# Minibinder substitutions against a DUF1573 domain-containing protein

A phenylalanine near the end of a hydrophobic helix marked this site on the target, a DUF1573 domain-containing protein from Chitinophagaceae. Beyond it lay a patch of polar and charged residues.

Target sequence: MKKLLLSVTAIAFSALLFAQKTVADIAKFDTETINQGNLKLNEAKEVRFIVTNISKEPLLIEEAKPGCGCTLGDYTKAPIAPGSTGFISAKFNAATVGHFDKHISVKFAGVDELKSISITGDVLSAEDYDKWAATNDAKKKSDTPSKSVNSTKSKTALKN

Starting binder: SVARALRQIAALRFVISVLEFQLKFLEKKYKSKKDKKTFKKHRKTLKKERKKLEKLKKKAKKGKADIEKIDKIRNKIMKIAFDITKKLLNIPD

Co-folded model of the target and the binder:
């Protein structure tokens, strides 16, 4: 009997987890990933995530923890009124050539789930960046660069 | 959304039914006056929260889902579930 009741207990706690409030119930991000495109080595850029309170109660950002290589810039400290927006800003240090995908964990009050948002892009050497920027006039669009570190290194080798 | 609120309510109603069943077993194993009073209090709370879930279900079907009230009910039910689980774990084999 005790083993059966503990098994049913496990099912009950699974149902309680299923029924918990999630970030999606209370907050909507304009985007959860910002692609920064090409960055020049050691030239950090700040990005801003916009979040809307889609609940009927004030939304509070308790904490935002950036991953390695990311620095938290700032975030809305005051409770965000229903229907209103807040922000979270962050900066990637761009210290190493190559593709990056960095995450920021956001904790909202009253929700146990952590929300992951991210910044992505490619860091180019100063030489590859300057070459890319010099030839970019005919290619000016809101493109997401898909270049990998290997592609970037190959183009650098061909420049000279 | 309405569909998600209805699923949350259904899950919580299921949990209440499980806890009421577990209380029947605990009432056979724990005979003290203190324990009987605690179990009676839990039954009253579970009955009250079930009624709240029925009202919230009707509101949700009319497009007036209230995720915050559903979450408050979940938290009360979870507190009772922890207490019941502690009692179950402390029964001698």
């Amino acid at each position: 009997m005790k083993k059966l009741l503990l098994s049913v207990t496990a099912i009950a706690f699974s149902a309680l987890l299923f029924a918990q409030k999630t970030v999606a119930d209370i907050a909507k991000f304009d985007t959860e990933t910002i692609n920064q495109g090409n960055l020049k080595l050691n030239e950090a850029k700040e990005v801003r995530f916009i979040v809307t309170n889609i609940s009927k109660e004030p939304l509070l950002i308790e904490e935002a923890k950036p991953g390695c290589g990311c620095t938290l810039g700032d975030y809305t400290k005051a409770p965000i009124a229903p229907g209103s927006t807040g922000f979270i800003s962050a900066k990637f240090n761009a210290a190493t050539v190559g593709h990056f995908d960095k995450h920021i964990s956001v904790k909202f009050a009253g929700v146990d789930e952590l929300k992951s948002i991210s910044i992505t892009g490619d860091v180019l050497s100063a030489e590859d960046y300057d070459k890319w920027a010099a030839t970019n006039d005919a290619k000016k669009k809101s493109d997401t660069p898909s270049k990998s570190v290997n592609s970037t290194k190959s183009k650098t080798a061909l420049k000279n | 959304s309405v569909a998600r609120a209805l699923r949350q309510i259904a899950a919580l109603r299921f949990v209440i039914s499980v806890l009421e069943f577990q209380l029947k077993f605990l009432e056979k194993k724990y005979k003290s006056k203190k324990d009987k009073k605690t179990f009676k209090k839990h039954r009253k709370t579970l009955k009250k929260e079930r009624k709240k879930l029925e009202k919230l279900k009707k509101k949700a079907k009319k497009g007036k889902a209230d995720i915050e009230k559903i979450d408050k009910i979940r938290n009360k039910i979870m507190k009772i579930a922890f207490d019941i689980t502690k009692k179950l774990l402390n029964i001698p084999d």

All structures and outcomes here were predicted by computation, and no binding was measured.

The binder's first and third helices lay along the target helix, reaching from target Lys2 past Phe18 to the polar patch around Lys21, Asp25 and Glu57. Each variant carried binder substitutions made on the working design, the best one up to that point.

## Glutamine 8 to methionine, leucine 88 to methionine

Binder Gln8 hydrogen-bonded to the backbone of target Ala19, and binder Leu88 touched target Leu5. The variant scored about level and was not kept. Both methionines retained those partners, so nonpolar contact may have offset the lost hydrogen bond.

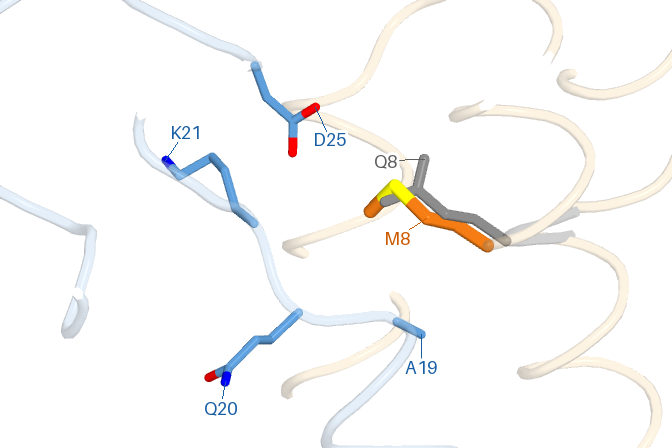
Glutamine 8 to methionine near target Ala19 and Gln20, with the old side chain gray, the new one orange and target residues blue. In every panel, a dashed line is a polar contact in that particular model; the text counts only contacts that most of the models share.

## Glutamate 68 to phenylalanine, aspartate 93 to glutamate

Binder Glu68 formed a salt bridge with target Lys21 but sat near the like-charged Glu57, while binder Asp93 paired with target Lys2. The substitutions were computed to be unfavorable. Phe68 rested against target Ile26 and Glu57, and binder Glu93 found no lasting partner. Losing both salt bridges probably outweighed the new packing.

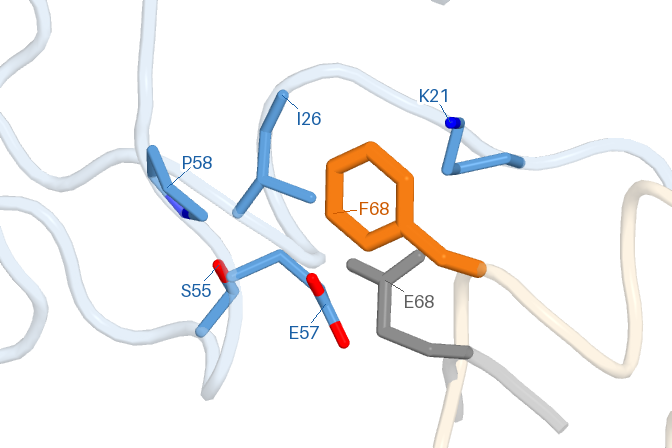
Glutamate 68 to phenylalanine near target Lys21, Ile26 and Glu57.

## Lysine 64 to aspartate, glutamate 68 to asparagine

Binder Lys64, in a loop, had no stable target contact, and Glu68 lay between target Lys21 and Glu57. Superior by the score, this variant became the working design. Asp64 formed a salt bridge with target Lys56, which binder Asp66 now also touched, and Asn68 hydrogen-bonded to target Lys21 and Ser55. The new charge pair, reduced repulsion from target Glu57, or both could explain the gain.

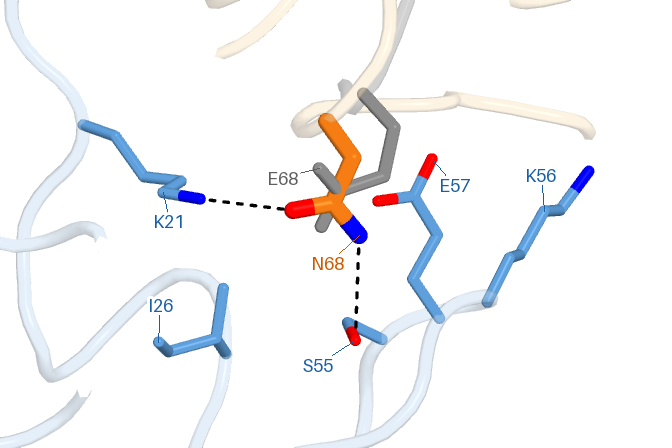
Glutamate 68 to asparagine near target Lys21, Ser55 and Glu57.

## Arginine 7 to tyrosine, phenylalanine 21 to glutamate, isoleucine 67 to lysine, aspartate 71 to leucine

Binder Arg7 touched target Phe18, and Phe21 touched target Leu5. Binder Ile67 and Asp71 both met target Lys21, the aspartate bonding to its backbone. The result was computed to be strongly unfavorable, and the binder could not be placed reliably. A lysine beside target Lys21 and an acid against Leu5 were plausible causes.

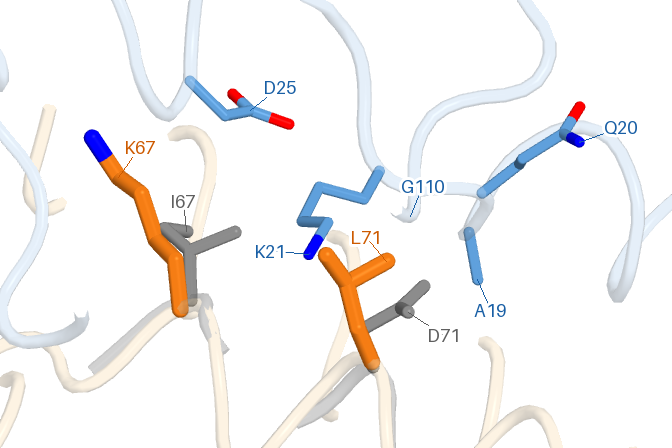
Aspartate 71 to leucine and isoleucine 67 to lysine, overlaid on the earlier pose near target Lys21 and Asp25.

## Isoleucine 67 to asparagine, arginine 74 to methionine

Binder Ile67 lay against target Lys21 and Asp25. Binder Arg74 hydrogen-bonded to the backbone of target Leu16 and stretched across Ala19 and Gln20. This pair was far inferior by the score, yielding no dependable complex. Methionine's side chain cannot donate that bond and asparagine offers less nonpolar surface, so either may have been responsible.

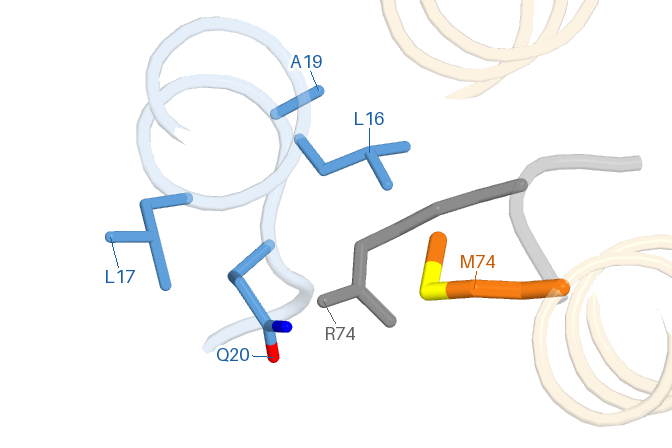
Arginine 74 to methionine near target Leu16, Ala19 and Gln20.

## Glutamine 8 to methionine, phenylalanine 25 to valine, asparagine 68 to tyrosine, arginine 74 to leucine

Binder Phe25 touched target Leu5, while Gln8, Asn68 and Arg74 supplied hydrogen bonds around the helix end and polar patch. The combination was computed to be unfavorable. Every replacement still touched the target, with Tyr68 reaching target Ile26, but those bonds disappeared. Packing apparently did not compensate.

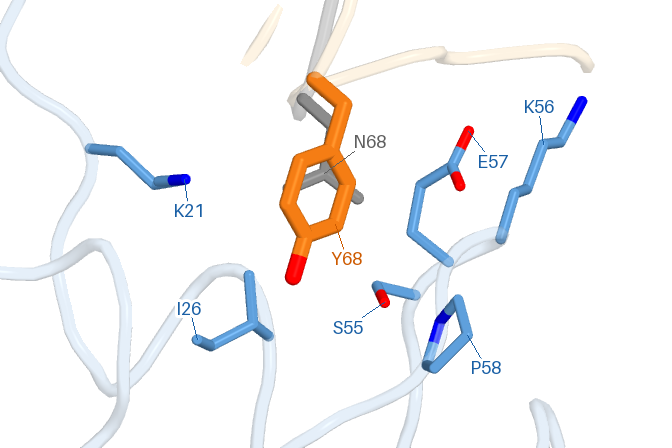
Asparagine 68 to tyrosine near target Lys21, Ile26, Ser55 and Glu57.

## Alanine 11 to valine, leucine 88 to valine

Binder Ala11 and Leu88 contacted target Phe18 and Leu5, respectively. The score hardly moved, and the working design stood. Val11 added target Ala15 and Ala19, and Val88 added target Leu6. Both positions seemed to tolerate valine without profiting from the extra contacts.

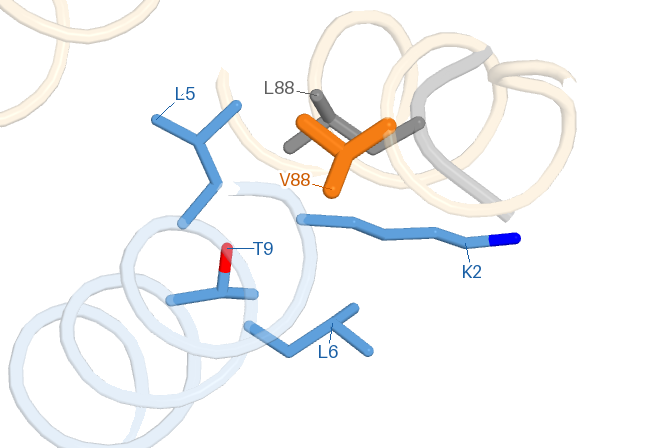
Leucine 88 to valine near target Leu5 and Leu6.

## Valine 18 to isoleucine, asparagine 68 to aspartate, aspartate 71 to glutamate, alanine 81 to histidine

Binder Val18 touched target Val8, Ala81 touched target Phe13, and Asn68 and Asp71 hydrogen-bonded to target Lys21. The variant was inferior by the score. Binder Ile18 and His81 broadened their packing, and Glu71 kept the backbone bond. Asp68 paired with target Lys21 but lost Ser55 and returned negative charge beside Glu57, a likely cost.

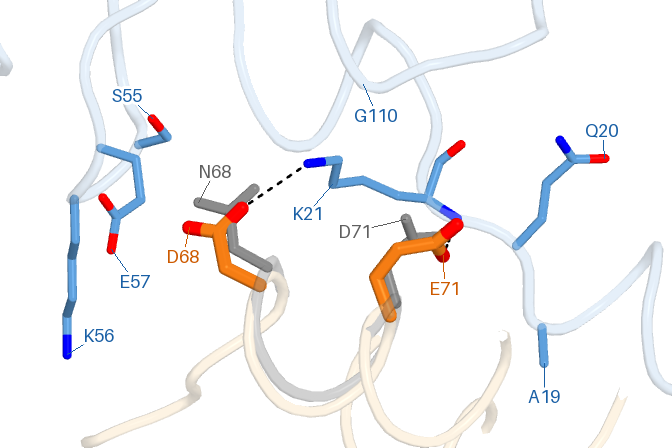
Asparagine 68 to aspartate and aspartate 71 to glutamate near target Lys21, Ser55 and Glu57.

## Valine 15 to lysine, arginine 74 to glutamate

Binder Val15 sat on target Ala12 and Leu16, and Arg74 bonded to that leucine's backbone. The computed effect was severely unfavorable, leaving the binder's placement uncertain. Lysine probably brought charge into a hydrophobic contact, while glutamate could not donate a bond to a backbone carbonyl.

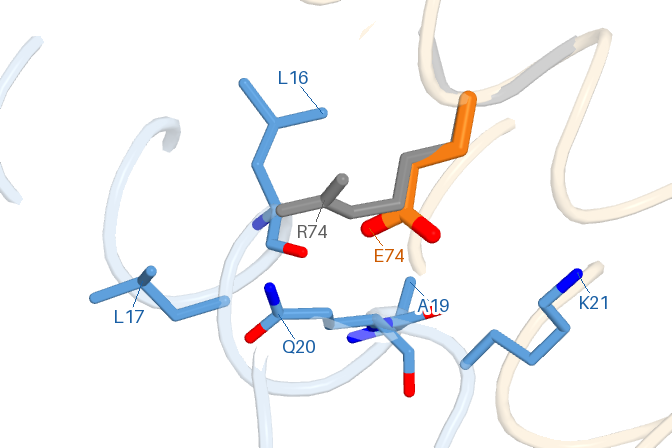
Arginine 74 to glutamate, overlaid on the earlier pose near target Leu16 and Gln20.

## Leucine 12 to lysine, phenylalanine 14 to asparagine, methionine 78 to isoleucine, aspartate 93 to asparagine

In order, the original residues met target Ala19, Ile11, Leu16 and Lys2. By the score, the variant was greatly inferior, and no reliable arrangement emerged. Polar groups at binder positions 12 and 14 likely suited the nonpolar helix poorly, and neutralizing Asp93 may have added to the loss.

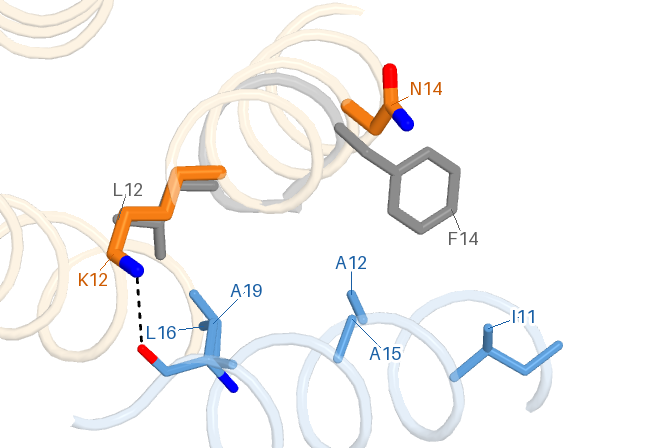
Leucine 12 to lysine and phenylalanine 14 to asparagine near target Ile11 and Ala19.

## Leucine 12 to tyrosine, lysine 72 to arginine, alanine 81 to valine, threonine 85 to valine

Binder Leu12 touched target Ala19, Lys72 paired with target Glu57, and Ala81 and Thr85 met target Phe13. These substitutions were computed to be highly unfavorable. Arg72 kept the salt bridge and Tyr12 bonded to the backbone of target Ala19, but both valines only grazed the target, and binder Arg7 and Phe14 lost their packing. The bulky tyrosine may have shifted the helices.

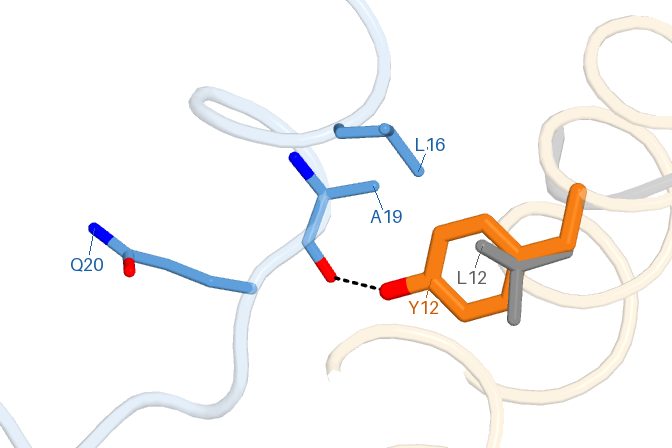
Leucine 12 to tyrosine near target Leu16, Ala19 and Gln20.

## Phenylalanine 25 to tryptophan, asparagine 68 to glycine, leucine 88 to glutamate, aspartate 93 to leucine

Binder Phe25 and Leu88 touched target Leu5, Asn68 bonded to target Lys21 and Ser55, and Asp93 paired with target Lys2. The score rated this variant inferior. Trp25 reached target Met1 and Glu88 bonded to target Thr9, but binder Gly68 and Leu93 made little contact. The polar interactions lost there probably mattered more.

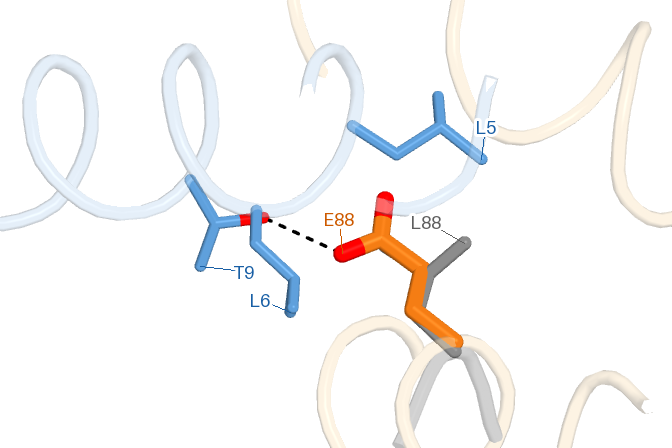
Leucine 88 to glutamate near target Leu5 and Thr9.

## Arginine 4 to threonine, arginine 74 to tyrosine

Binder Arg4 paired with target Asp25 and bonded to the target backbone at Phe18 and Gln20, as Arg74 did at Leu16. Replacing both was computed to be strongly unfavorable. Thr4 scarcely reached target Asp25, and Tyr74 bonded to target Gln20 instead of Leu16. The arginines had probably been satisfying exposed carbonyls where the target helix ended.

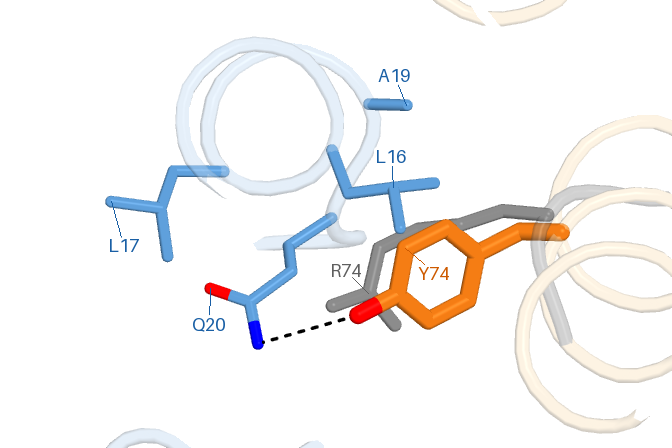
Arginine 74 to tyrosine near target Leu16 and Gln20.

## Phenylalanine 14 to leucine, leucine 19 to phenylalanine, phenylalanine 25 to glutamate, leucine 88 to valine

Binder Phe14 touched target Ile11, Phe25 and Leu88 touched target Leu5, and binder Leu19 had no regular partner. The set was computed to be roughly neutral and was dropped. Binder Leu14 lost contact, but Phe19 met target Ala12 and Leu16, perhaps compensating. Glu25 and Val88 both stayed against target Leu5.

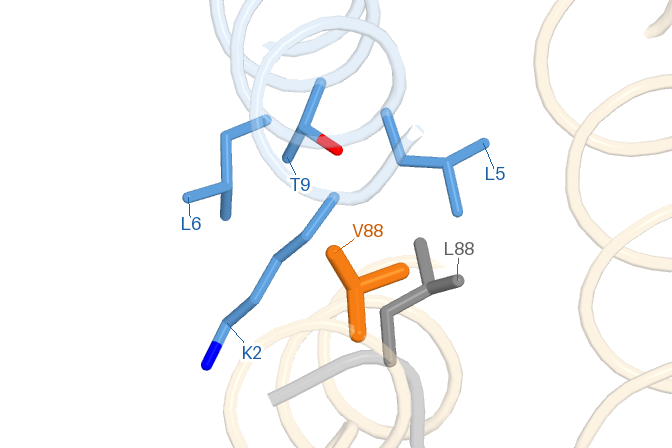
Leucine 88 to valine near target Leu5, Leu6 and Thr9.

## Phenylalanine 21 to tyrosine, aspartate 64 to leucine, arginine 74 to histidine, phenylalanine 82 to valine

The original residues engaged target Leu5, Lys56, Leu16 and Phe13, respectively. The variant proved far inferior by the score, with no trustworthy binding geometry. Giving up a salt bridge, arginine's reach and an aromatic contact together could account for this, though their shares could not be separated.

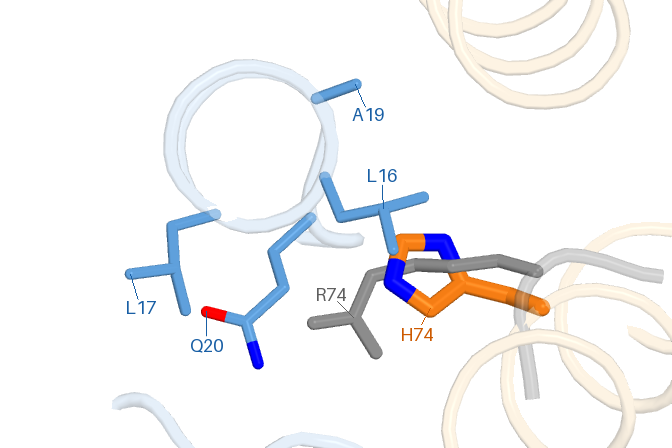
Arginine 74 to histidine near target Leu16, Ala19 and Gln20.

## Arginine 7 to lysine, glutamine 8 to methionine, leucine 19 to histidine, alanine 81 to histidine

Binder Arg7, Gln8 and Ala81 met target Phe18, Ala19 and Phe13, respectively, while binder Leu19 lacked a stable contact. The substitutions were computed to be favorable and were carried forward. Binder Lys7 and Met8 kept their partners, and His19 remained unengaged. His81 spread across target Thr9, Ala12, Phe13 and Leu16, while binder Met78 and Leu88 gained packing.

Filling space at position 81 was a plausible explanation. However, His81 had also appeared in an inferior variant, alongside Asp68, and was never tested alone.

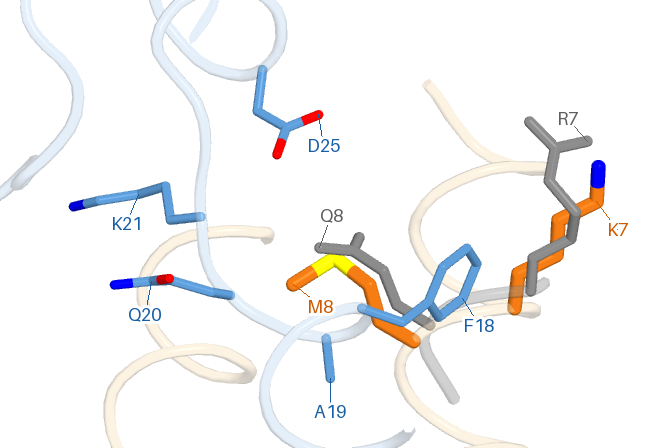
Glutamine 8 to methionine and arginine 7 to lysine near target Phe18 and Ala19.

## The resulting design and what the predictions favored

The best design overall differed from the start by Lys7, Met8, His19, Asp64, Asn68 and His81, and its interface was predicted with confidence.

Final binder: SVARALKMIAALRFVISVHEFQLKFLEKKYKSKKDKKTFKKHRKTLKKERKKLEKLKKKAKKGDADINKIDKIRNKIMKIHFDITKKLLNIPD

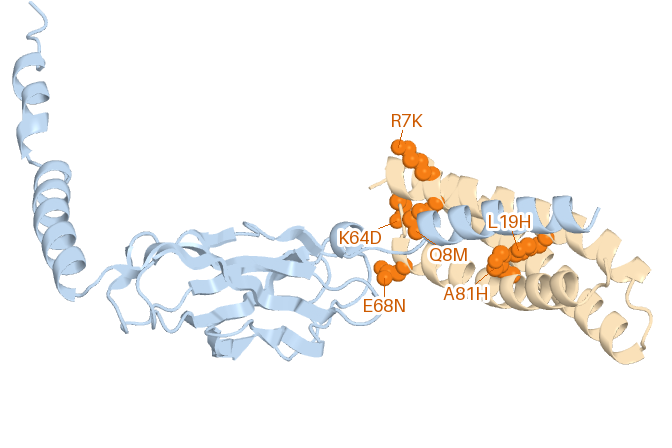
The whole final complex, with the target pale blue, the binder pale orange and side chains that differ from the start as orange spheres.

Because substitutions always came in groups, preferences at single positions remained inferences. Along the target helix, the predictions favored nonpolar binder residues such as Leu12, Val15, Met78 and Phe82, with histidine at 81 beside target Phe13. Binder positions 8, 11, 25 and 88 tolerated some variation.

At the helix end, they favored binder Arg4 and Arg74, long donors that reached the target backbone. Every variant lacking Arg74 was inferior. Around the polar patch, they favored binder Ile67, a neutral hydrogen-bonding residue at 68 and an aspartate at 64 facing target Lys56, with Asp93 meeting target Lys2 at the opposite end.

The predictions argued against removing either arginine, placing an acid or aromatic ring at binder position 68, crowding position 12, or putting charge against the middle of the target's hydrophobic helix.